# Shaping a minibinder for a Methylobacterium response regulator

A histidine on a β-strand sits in the middle of this binding site, with helices and loops around it presenting a mixture of acidic and hydrophobic side chains. The target is a response regulator from Methylobacterium, possibly just one domain of it, and the binder is a three-helix protein of 71 residues. Nothing here is measured: every structure and every outcome is a computed prediction.

Target sequence: MVGTSLADTEPTVLVVEDETLVALDIEIAIEDAGMRVAGHAIRGSEAIALADAHRPDLALVDLQLLDGATGIAVAKHIITHGGMVVFMTANRSALPADLAGACGVIGKPFTGAGLVAALRFLKLVLAHQPIATAPPQCLELGSSCEPLSTSDVASTGEGPQNDLASSKRLIN

Starting binder: SAARQFAVRNEVRGDMLYQLRMIRKRGGKKAAKLFEELVAAVNAFNKSDDDSDETIDRLYDMVDEVMDVLA

Folding the sequences together gives this model.
Amino acid sequence: MVGTSLADTEPTVLVVEDETLVALDIEIAIEDAGMRVAGHAIRGSEAIALADAHRPDLALVDLQLLDGATGIAVAKHIITHGGMVVFMTANRSALPADLAGACGVIGKPFTGAGLVAALRFLKLVLAHQPIATAPPQCLELGSSCEPLSTSDVASTGEGPQNDLASSKRLIN
Amino acid sequence: SAARQFAVRNEVRGDMLYQLRMIRKRGGKKAAKLFEELVAAVNAFNKSDDDSDETIDRLYDMVDEVMDVLA
């Protein structure tokens, strides 16, 4: 297996989406948010293979793909193997209340600016940073992925440091 | 082999998304219908098993047609 270390400067994102225009908009937003596309899958089987090969920091997963309604199975696989999943769907009611363990869901349709804002928020979650603002409206977080607020962080430590290790302890 | 065909198809799909990003970045209403036709052709390629040289060449010819209009 050949993979990139998690110490790379940009988080990596797997795009699991079968509609070309939607995938295009997602990839543009990933780059604008300062993240990198790790791969693009149009079928659940492809998504699982690419996730295993590339170990992306984040997967953006649609529920309906070219091989059927395989998005939830893709998400469960990635989560079980330690990855973060956020769904992207026009059909929120197809997801259980616990989002099948996913970190969140982004509703379709989305604006480019809304998606960039959601990805920047998720970038902070991935970095275990305290977050002072609510997620943007297009992003609904699951209970498994709620970040610490700044008020929670203030109760636990010394003055702030530009140090991700301190943030990781606060989130755990 | 199936693994080789998967790799070729992934490479072409990646190239097409890159070209579509460059076209959208340029903008221009003159190419809008051709852009939509290219998107439809990429979707059709994704849904088919046809990775013949002729089919792939046609996708790149369509890219060239869009770029000619935008020039």

The binder's first helix lies across the target's His40, reaching Glu46 at one end and the helix bearing Leu24 and Ile28 at the other. Its second helix meets the target around Thr20, Arg43 and Leu66. Each trial mutates the best design so far, the incumbent, and is compared with it.

## The first helix and the target's Leu24 and His40

What happens with tryptophan in place of the binder's Leu17 and asparagine in place of its Arg21?

Result: The pair is computed to be strongly unfavorable. In the incumbent, Leu17 rests against the target's Leu24, Glu27 and His40, while Arg21 lies along the target's Leu24 and Ile28 and forms salt bridges with Glu27 and Glu31. The mutant cannot be placed on the target with confidence, so its contacts are unknown. Tryptophan may be too bulky, and asparagine lacks arginine's reach and charge, but their effects cannot be separated.

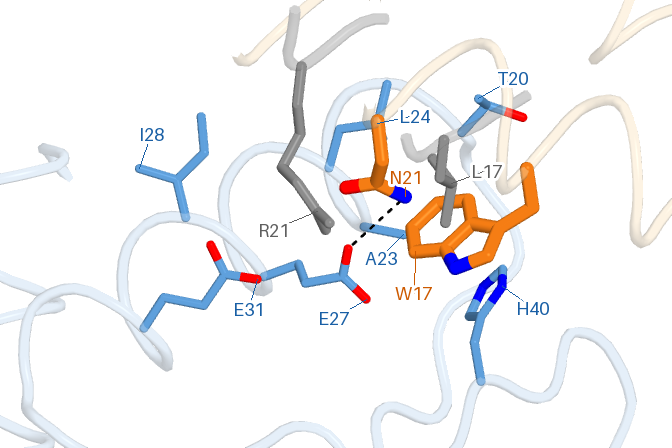
Tryptophan in place of Leu17 and asparagine in place of Arg21 near the target's Leu24, Glu27, Ile28, Glu31 and His40, with old side chains gray, new ones orange and target residues blue. The close-ups each come from a single predicted structure, whose polar contacts are dashed; the discussion ignores those that don't recur across predictions.

How does the binder fare with methionine in place of Arg13?

Result: This mutation is computed to be unfavorable. Arg13 hydrogen-bonds to the backbone of the target's His40, leans on His40 and Ile42, and pairs with Glu46. Methionine only grazes His40. Other contacts shuffle, including a new salt bridge from the binder's Lys47 to the target's Glu19, but the likely cost is the loss of polar bonding at position 13.

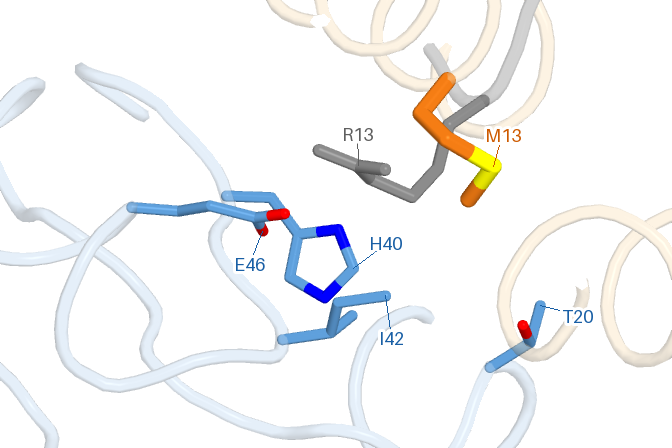
Methionine in place of Arg13, with the target's His40, Ile42 and Glu46.

## The edge at the target's Leu66

What about tryptophan in place of Lys47, on the binder's second helix?

Result: The prediction is unfavorable. Lysine and tryptophan both lie against the target's Leu66, so the contacts do not explain the difference. Perhaps a positive charge suits the neighborhood of the target's Asp18 and Glu19.

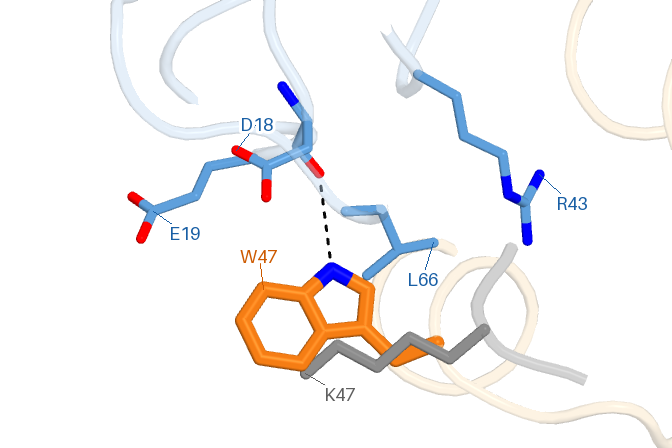
Tryptophan in place of Lys47, with the target's Asp18, Glu19, Arg43 and Leu66.

## The His40 strand and its surroundings

What comes of glutamine in place of the binder's Arg13, together with tyrosine in place of its Met67?

Result: Together they are computed to be favorable, and both pass into the new incumbent. Gln13 gives up the salt bridge to the target's Glu46 but stays against His40 and Ile42 and hydrogen-bonds to His40. The binder's Asn10 now bonds to the His40 backbone, and its Phe6 reaches the target's Leu50. Position 67, on the third helix, has no lasting contact with the target before or after.

Set beside methionine, glutamine suggests that hydrogen bonding matters more than charge at position 13. The gain cannot be assigned to it alone, since Tyr67 arrives with it.

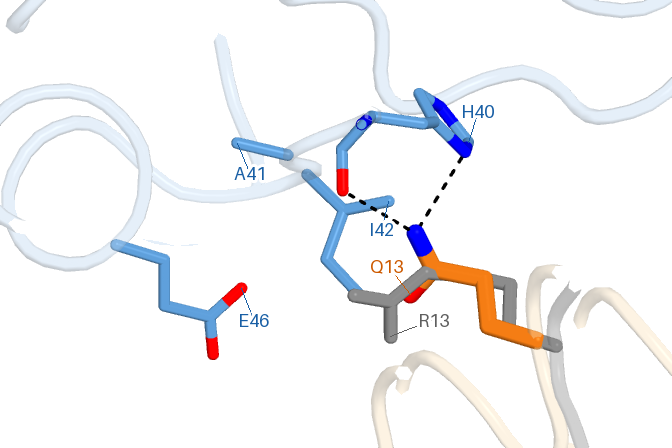
Glutamine in place of Arg13, with the target's His40, Ala41, Ile42 and Glu46.

What if tryptophan goes in place of both Arg24 and Asn46 of the binder?

Result: The double mutation is computed to be very unfavorable. Arg24 touches the target's Leu24 and forms a salt bridge with Asp25, whereas Trp24 meets only Ile28. Asn46 sits against the target's Ile42, and its backbone hydrogen-bonds to Arg43. Trp46 loses that bond while spreading over the target's Asp18, Thr20, Ala23, His40 and Ile42. Broader contact apparently fails to repay the lost polar interactions, though either mutation could be responsible.

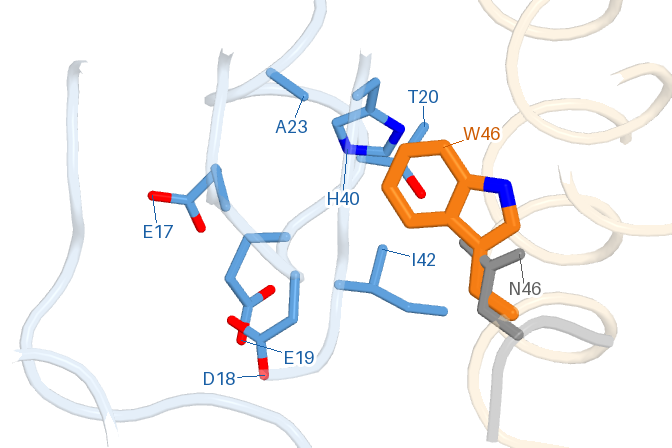
Tryptophan in place of Asn46, with the target's Asp18, Thr20, Ala23, His40 and Ile42.

## Around the target's Thr20

What does aspartate in place of the binder's Asn43 do?

Result: The swap is computed to be favorable, and Asp43 joins the incumbent. Both residues hydrogen-bond to the side chain and backbone of the target's Thr20, and the binder's Val39 regains a contact with that threonine. Thr20 lies at the start of a helix, where backbone NH groups are exposed and a negative charge is often welcome. Aspartate may therefore accept the same bonds more strongly, with almost no change of shape.

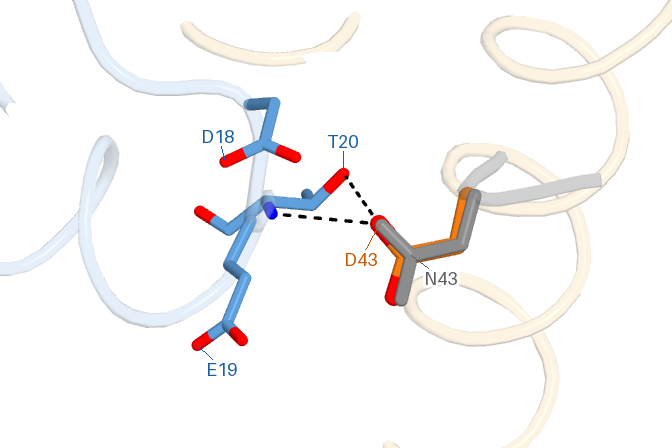
Aspartate in place of Asn43, with the target's Asp18, Glu19 and Thr20.

And leucine in place of the binder's neighboring Val42?

Result: The computed effect is about neutral, so valine stays. Valine sits against the target's Thr20, while the longer leucine only brushes it. A snug fit here seems to matter little.

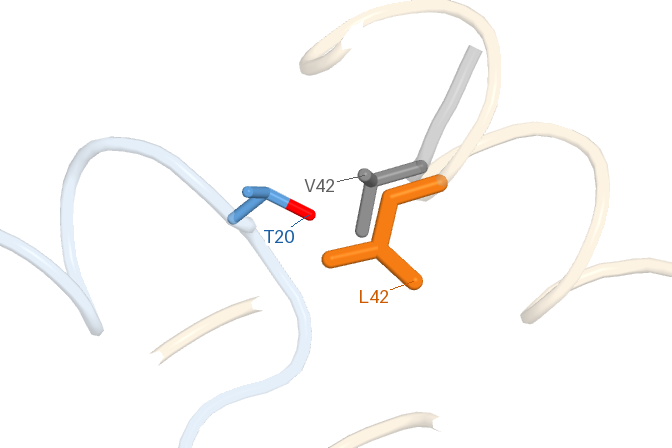
Leucine in place of Val42, with the target's Thr20.

## The target's Glu46 and Leu50

Near the start of the binder's first helix, what follows from serine in place of Phe6?

Result: Serine is computed to be unfavorable. The phenylalanine ring covers the target's Glu46 and Leu50, and the small serine keeps hold of neither. Hydrogen bonds from the binder's Asn10 and Gln13 to the target's His40 also disappear, suggesting that the ring steadies this stretch of helix.

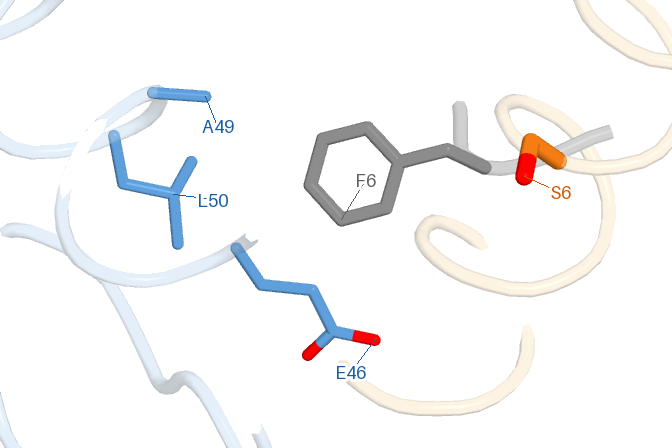
Serine in place of Phe6, with the target's Glu46, Ala49 and Leu50.

How about leucine in place of the binder's Phe6, along with glutamine in place of its Arg26?

Result: This combination is computed to be strongly unfavorable. Leu6 does not maintain the ring's contacts with the target's Glu46 and Leu50, and the binder's Asn10 and Gln13 again lose their bonds to His40. Position 26 stays clear of the target with either residue. That points toward position 6, although this trial cannot isolate it.

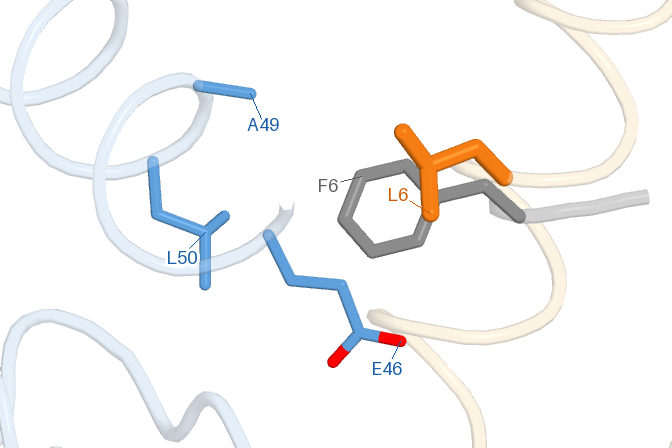
Leucine in place of Phe6, with the target's Glu46, Ala49 and Leu50.

What does leucine in place of the binder's Phe6 do by itself?

Result: Alone, too, it is computed to be strongly unfavorable, so the Arg26 mutation is not needed to explain the previous outcome. Leucine skims the target's Glu46 and misses Leu50. The binder's Gln13 loses a hydrogen bond to His40, and its Val42 leaves Thr20. Hydrophobicity appears insufficient without the ring's reach and flat face, though the contacts do not say why leucine fares worse than serine.

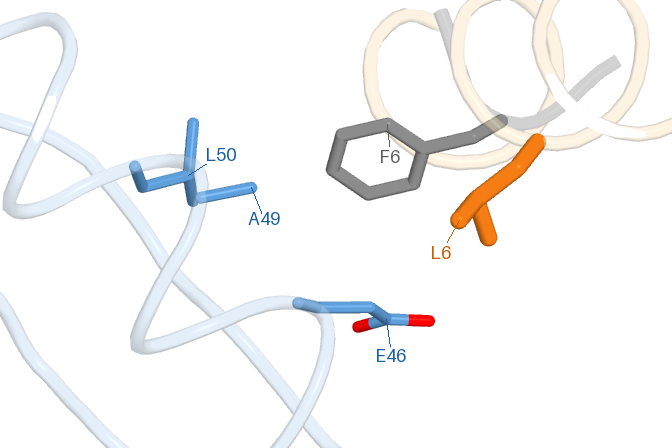
Leucine in place of Phe6 as a single mutation, with the target's Glu46, Ala49 and Leu50.

## Behind the binding face

What is the effect of isoleucine in place of Val66, on the binder's third helix?

Result: It is computed to be favorable, and the incumbent takes on Ile66. Neither residue holds a contact with the target, so the interface offers no explanation. The extra methyl group might improve packing within the binder.

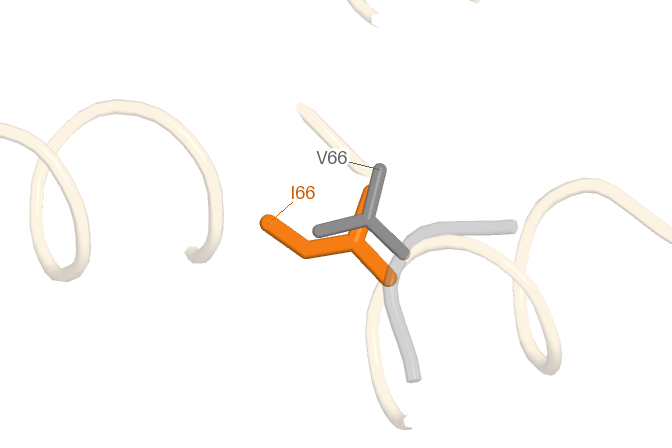
Isoleucine in place of Val66, with no target residue near enough to draw.

And alanine in place of Lys29, on the binder's second helix?

Result: The prediction is essentially unchanged, and lysine remains. Position 29 is out of contact with the target either way. Elsewhere the binder's Arg9 comes close to the target's Arg43, a meeting of like charges with no evident net cost.

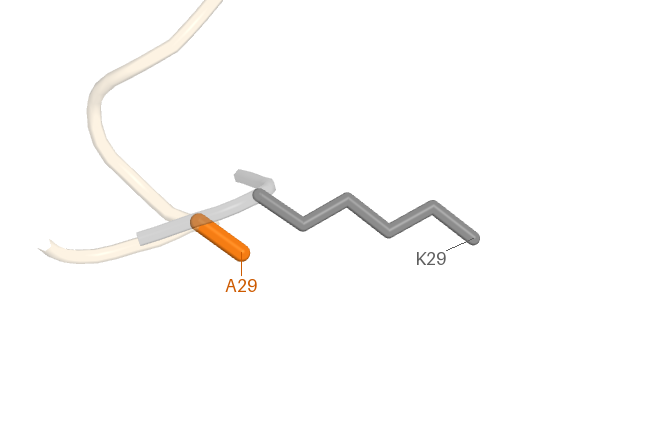
Alanine in place of Lys29, with no target residue near enough to draw.

## Along the first helix

What happens with isoleucine in place of the binder's Asn10 and valine in place of its Arg24?

Result: The two are computed to be highly unfavorable. Asn10's hydrogen bond to the backbone of the target's His40 and Arg24's salt bridge to Asp25 both vanish, and neither replacement engages the target. The binder shifts, drawing its Gln13 away from the target's His40 and Ile42, while its Arg9 picks up Ile42 and Glu46. Removing polar links at well-separated points plausibly unseats the helix, but the share of each mutation is unknown.

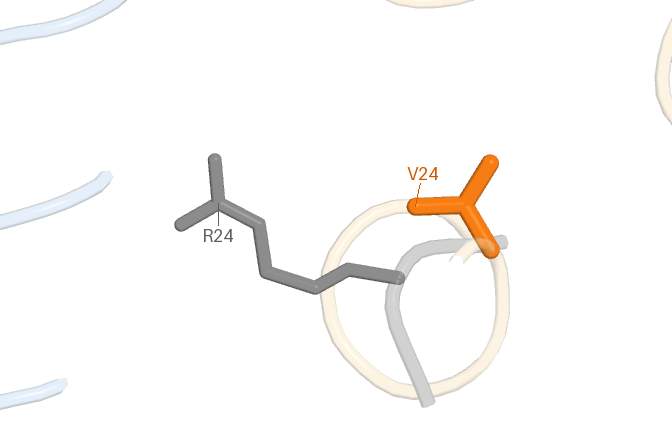
Valine in place of Arg24, with the old binder laid onto the new pose and no target residue near enough to draw.

How does lysine in place of the binder's Phe6 fare?

Result: Lysine is computed to be unfavorable. Although it could in principle pair with the target's Glu46, it forms no persistent contact, and the ring's cover of Glu46 and Leu50 is gone. The binder's Asn10 and Gln13 also lose contacts with the target's His40. As with serine and leucine, the missing ring is the likely cause.

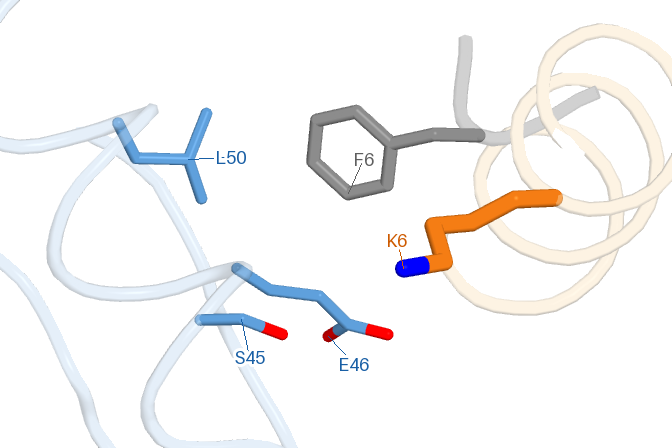
Lysine in place of Phe6, with the target's Ser45, Glu46 and Leu50.

## The binder's loop and second helix

What comes of asparagine in place of Gly28, in a binder loop, with alanine in place of Glu36 on the second helix?

Result: This pair is computed to be favorable, and both mutations are carried forward. Neither position has a stable contact with the target before or after, yet the pose shifts. The binder's Arg9 now hydrogen-bonds to the backbone of the target's His40, lies against Ile42 and forms a salt bridge with Glu46. The binder's Asn10 and Gln13 release that backbone.

The effect is presumably indirect and cannot be credited to either mutation. Arg9 also reached Ile42 and Glu46 in the Ile10 and Val24 trial, so those contacts alone do not ensure a gain.

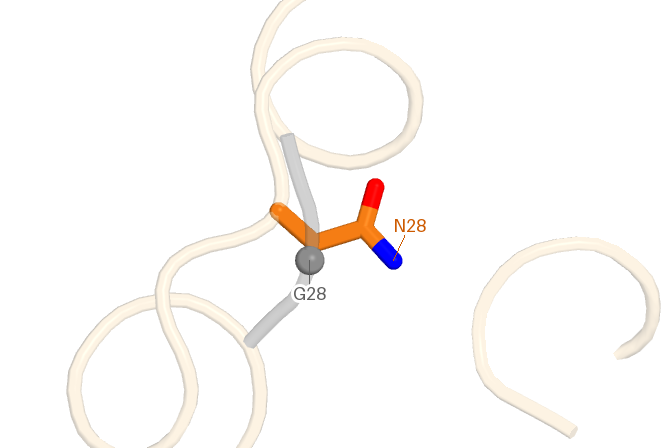
Asparagine in place of Gly28, with no target residue near enough to draw.

What about histidine in place of the binder's Val42?

Result: Histidine is computed to be roughly neutral, and the incumbent keeps valine. It preserves the contact with the target's Thr20 and adds a hydrogen bond to it. That bond may merely replace one with water. Together with the leucine trial, this suggests a tolerant position.

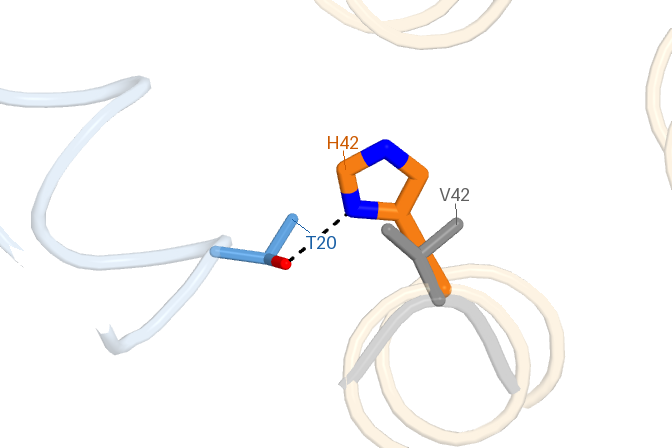
Histidine in place of Val42, with the target's Thr20.

What follows from valine in place of the binder's Leu17 and glutamate in place of its Asp43?

Result: Jointly they are computed to be unfavorable. Leu17 spans the target's Leu24, Glu27 and Ile28, while the shorter valine reaches only Glu27. Glu43 keeps aspartate's hydrogen bonds to the target's Thr20 and also rests against it, though the binder's Met16 loses touch with that residue. Lost hydrophobic contact is a plausible cause, but a cost from the more flexible glutamate cannot be excluded.

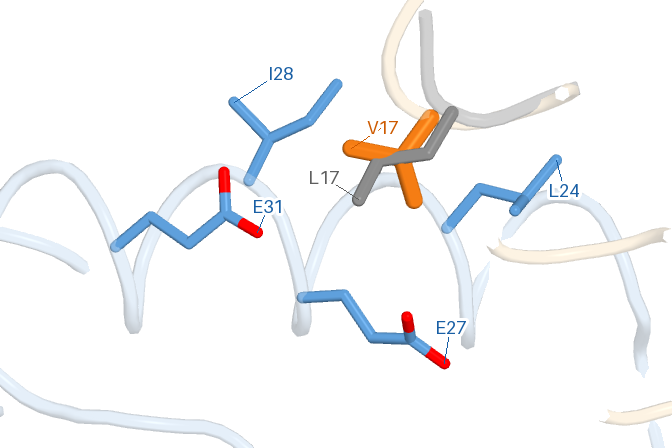
Valine in place of Leu17, with the target's Leu24, Glu27, Ile28 and Glu31.

## What this target wants

The best design overall carries Gln13, Asn28, Ala36, Asp43, Ile66 and Tyr67. It is computed to be far more favorable than the start, with a confidently predicted interface.

Final binder: SAARQFAVRNEVQGDMLYQLRMIRKRGNKKAAKLFAELVAAVDAFNKSDDDSDETIDRLYDMVDEIYDVLA

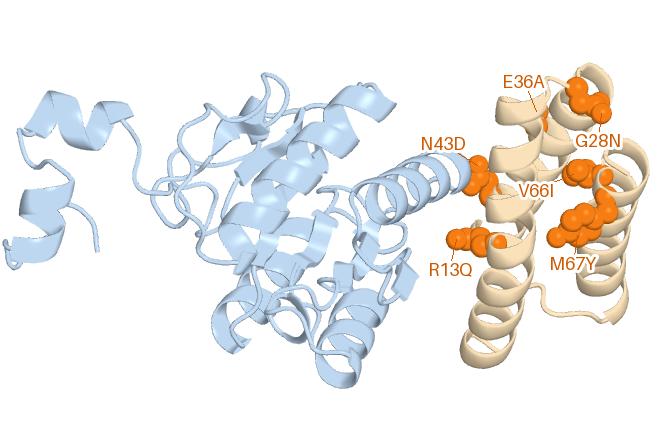
The whole final complex, with the target pale blue, the binder pale orange and side chains that differ from the start as orange spheres.

The predictions favor phenylalanine at binder position 6, over the target's Glu46 and Leu50, and hydrogen-bonding side chains facing His40, supplied here by the binder's Arg9 and Gln13. At the start of the target's Thr20 helix, they favor a short, negatively charged acceptor, the binder's Asp43.

In the final model, the target's hydrophobic patch at Leu24 and Ile28 is covered by the binder's Met16, Leu17, Leu20 and Phe35. Its acidic rim is met by the binder's Arg21, pairing with Glu31 and Asp32, and Arg24, pairing with Asp25. These look worth keeping, as does the binder's Asn46, although Leu17, Arg21, Arg24 and Asn46 are changed only in pairs and the others not at all.

The predictions argue against serine, leucine or lysine at binder position 6, methionine at 13 and tryptophan at 47, and more tentatively against trading polar links for hydrophobic side chains elsewhere. Binder position 42 accepts some variety, and positions away from the target, such as the binder's 66, can improve the computed outcome without touching it.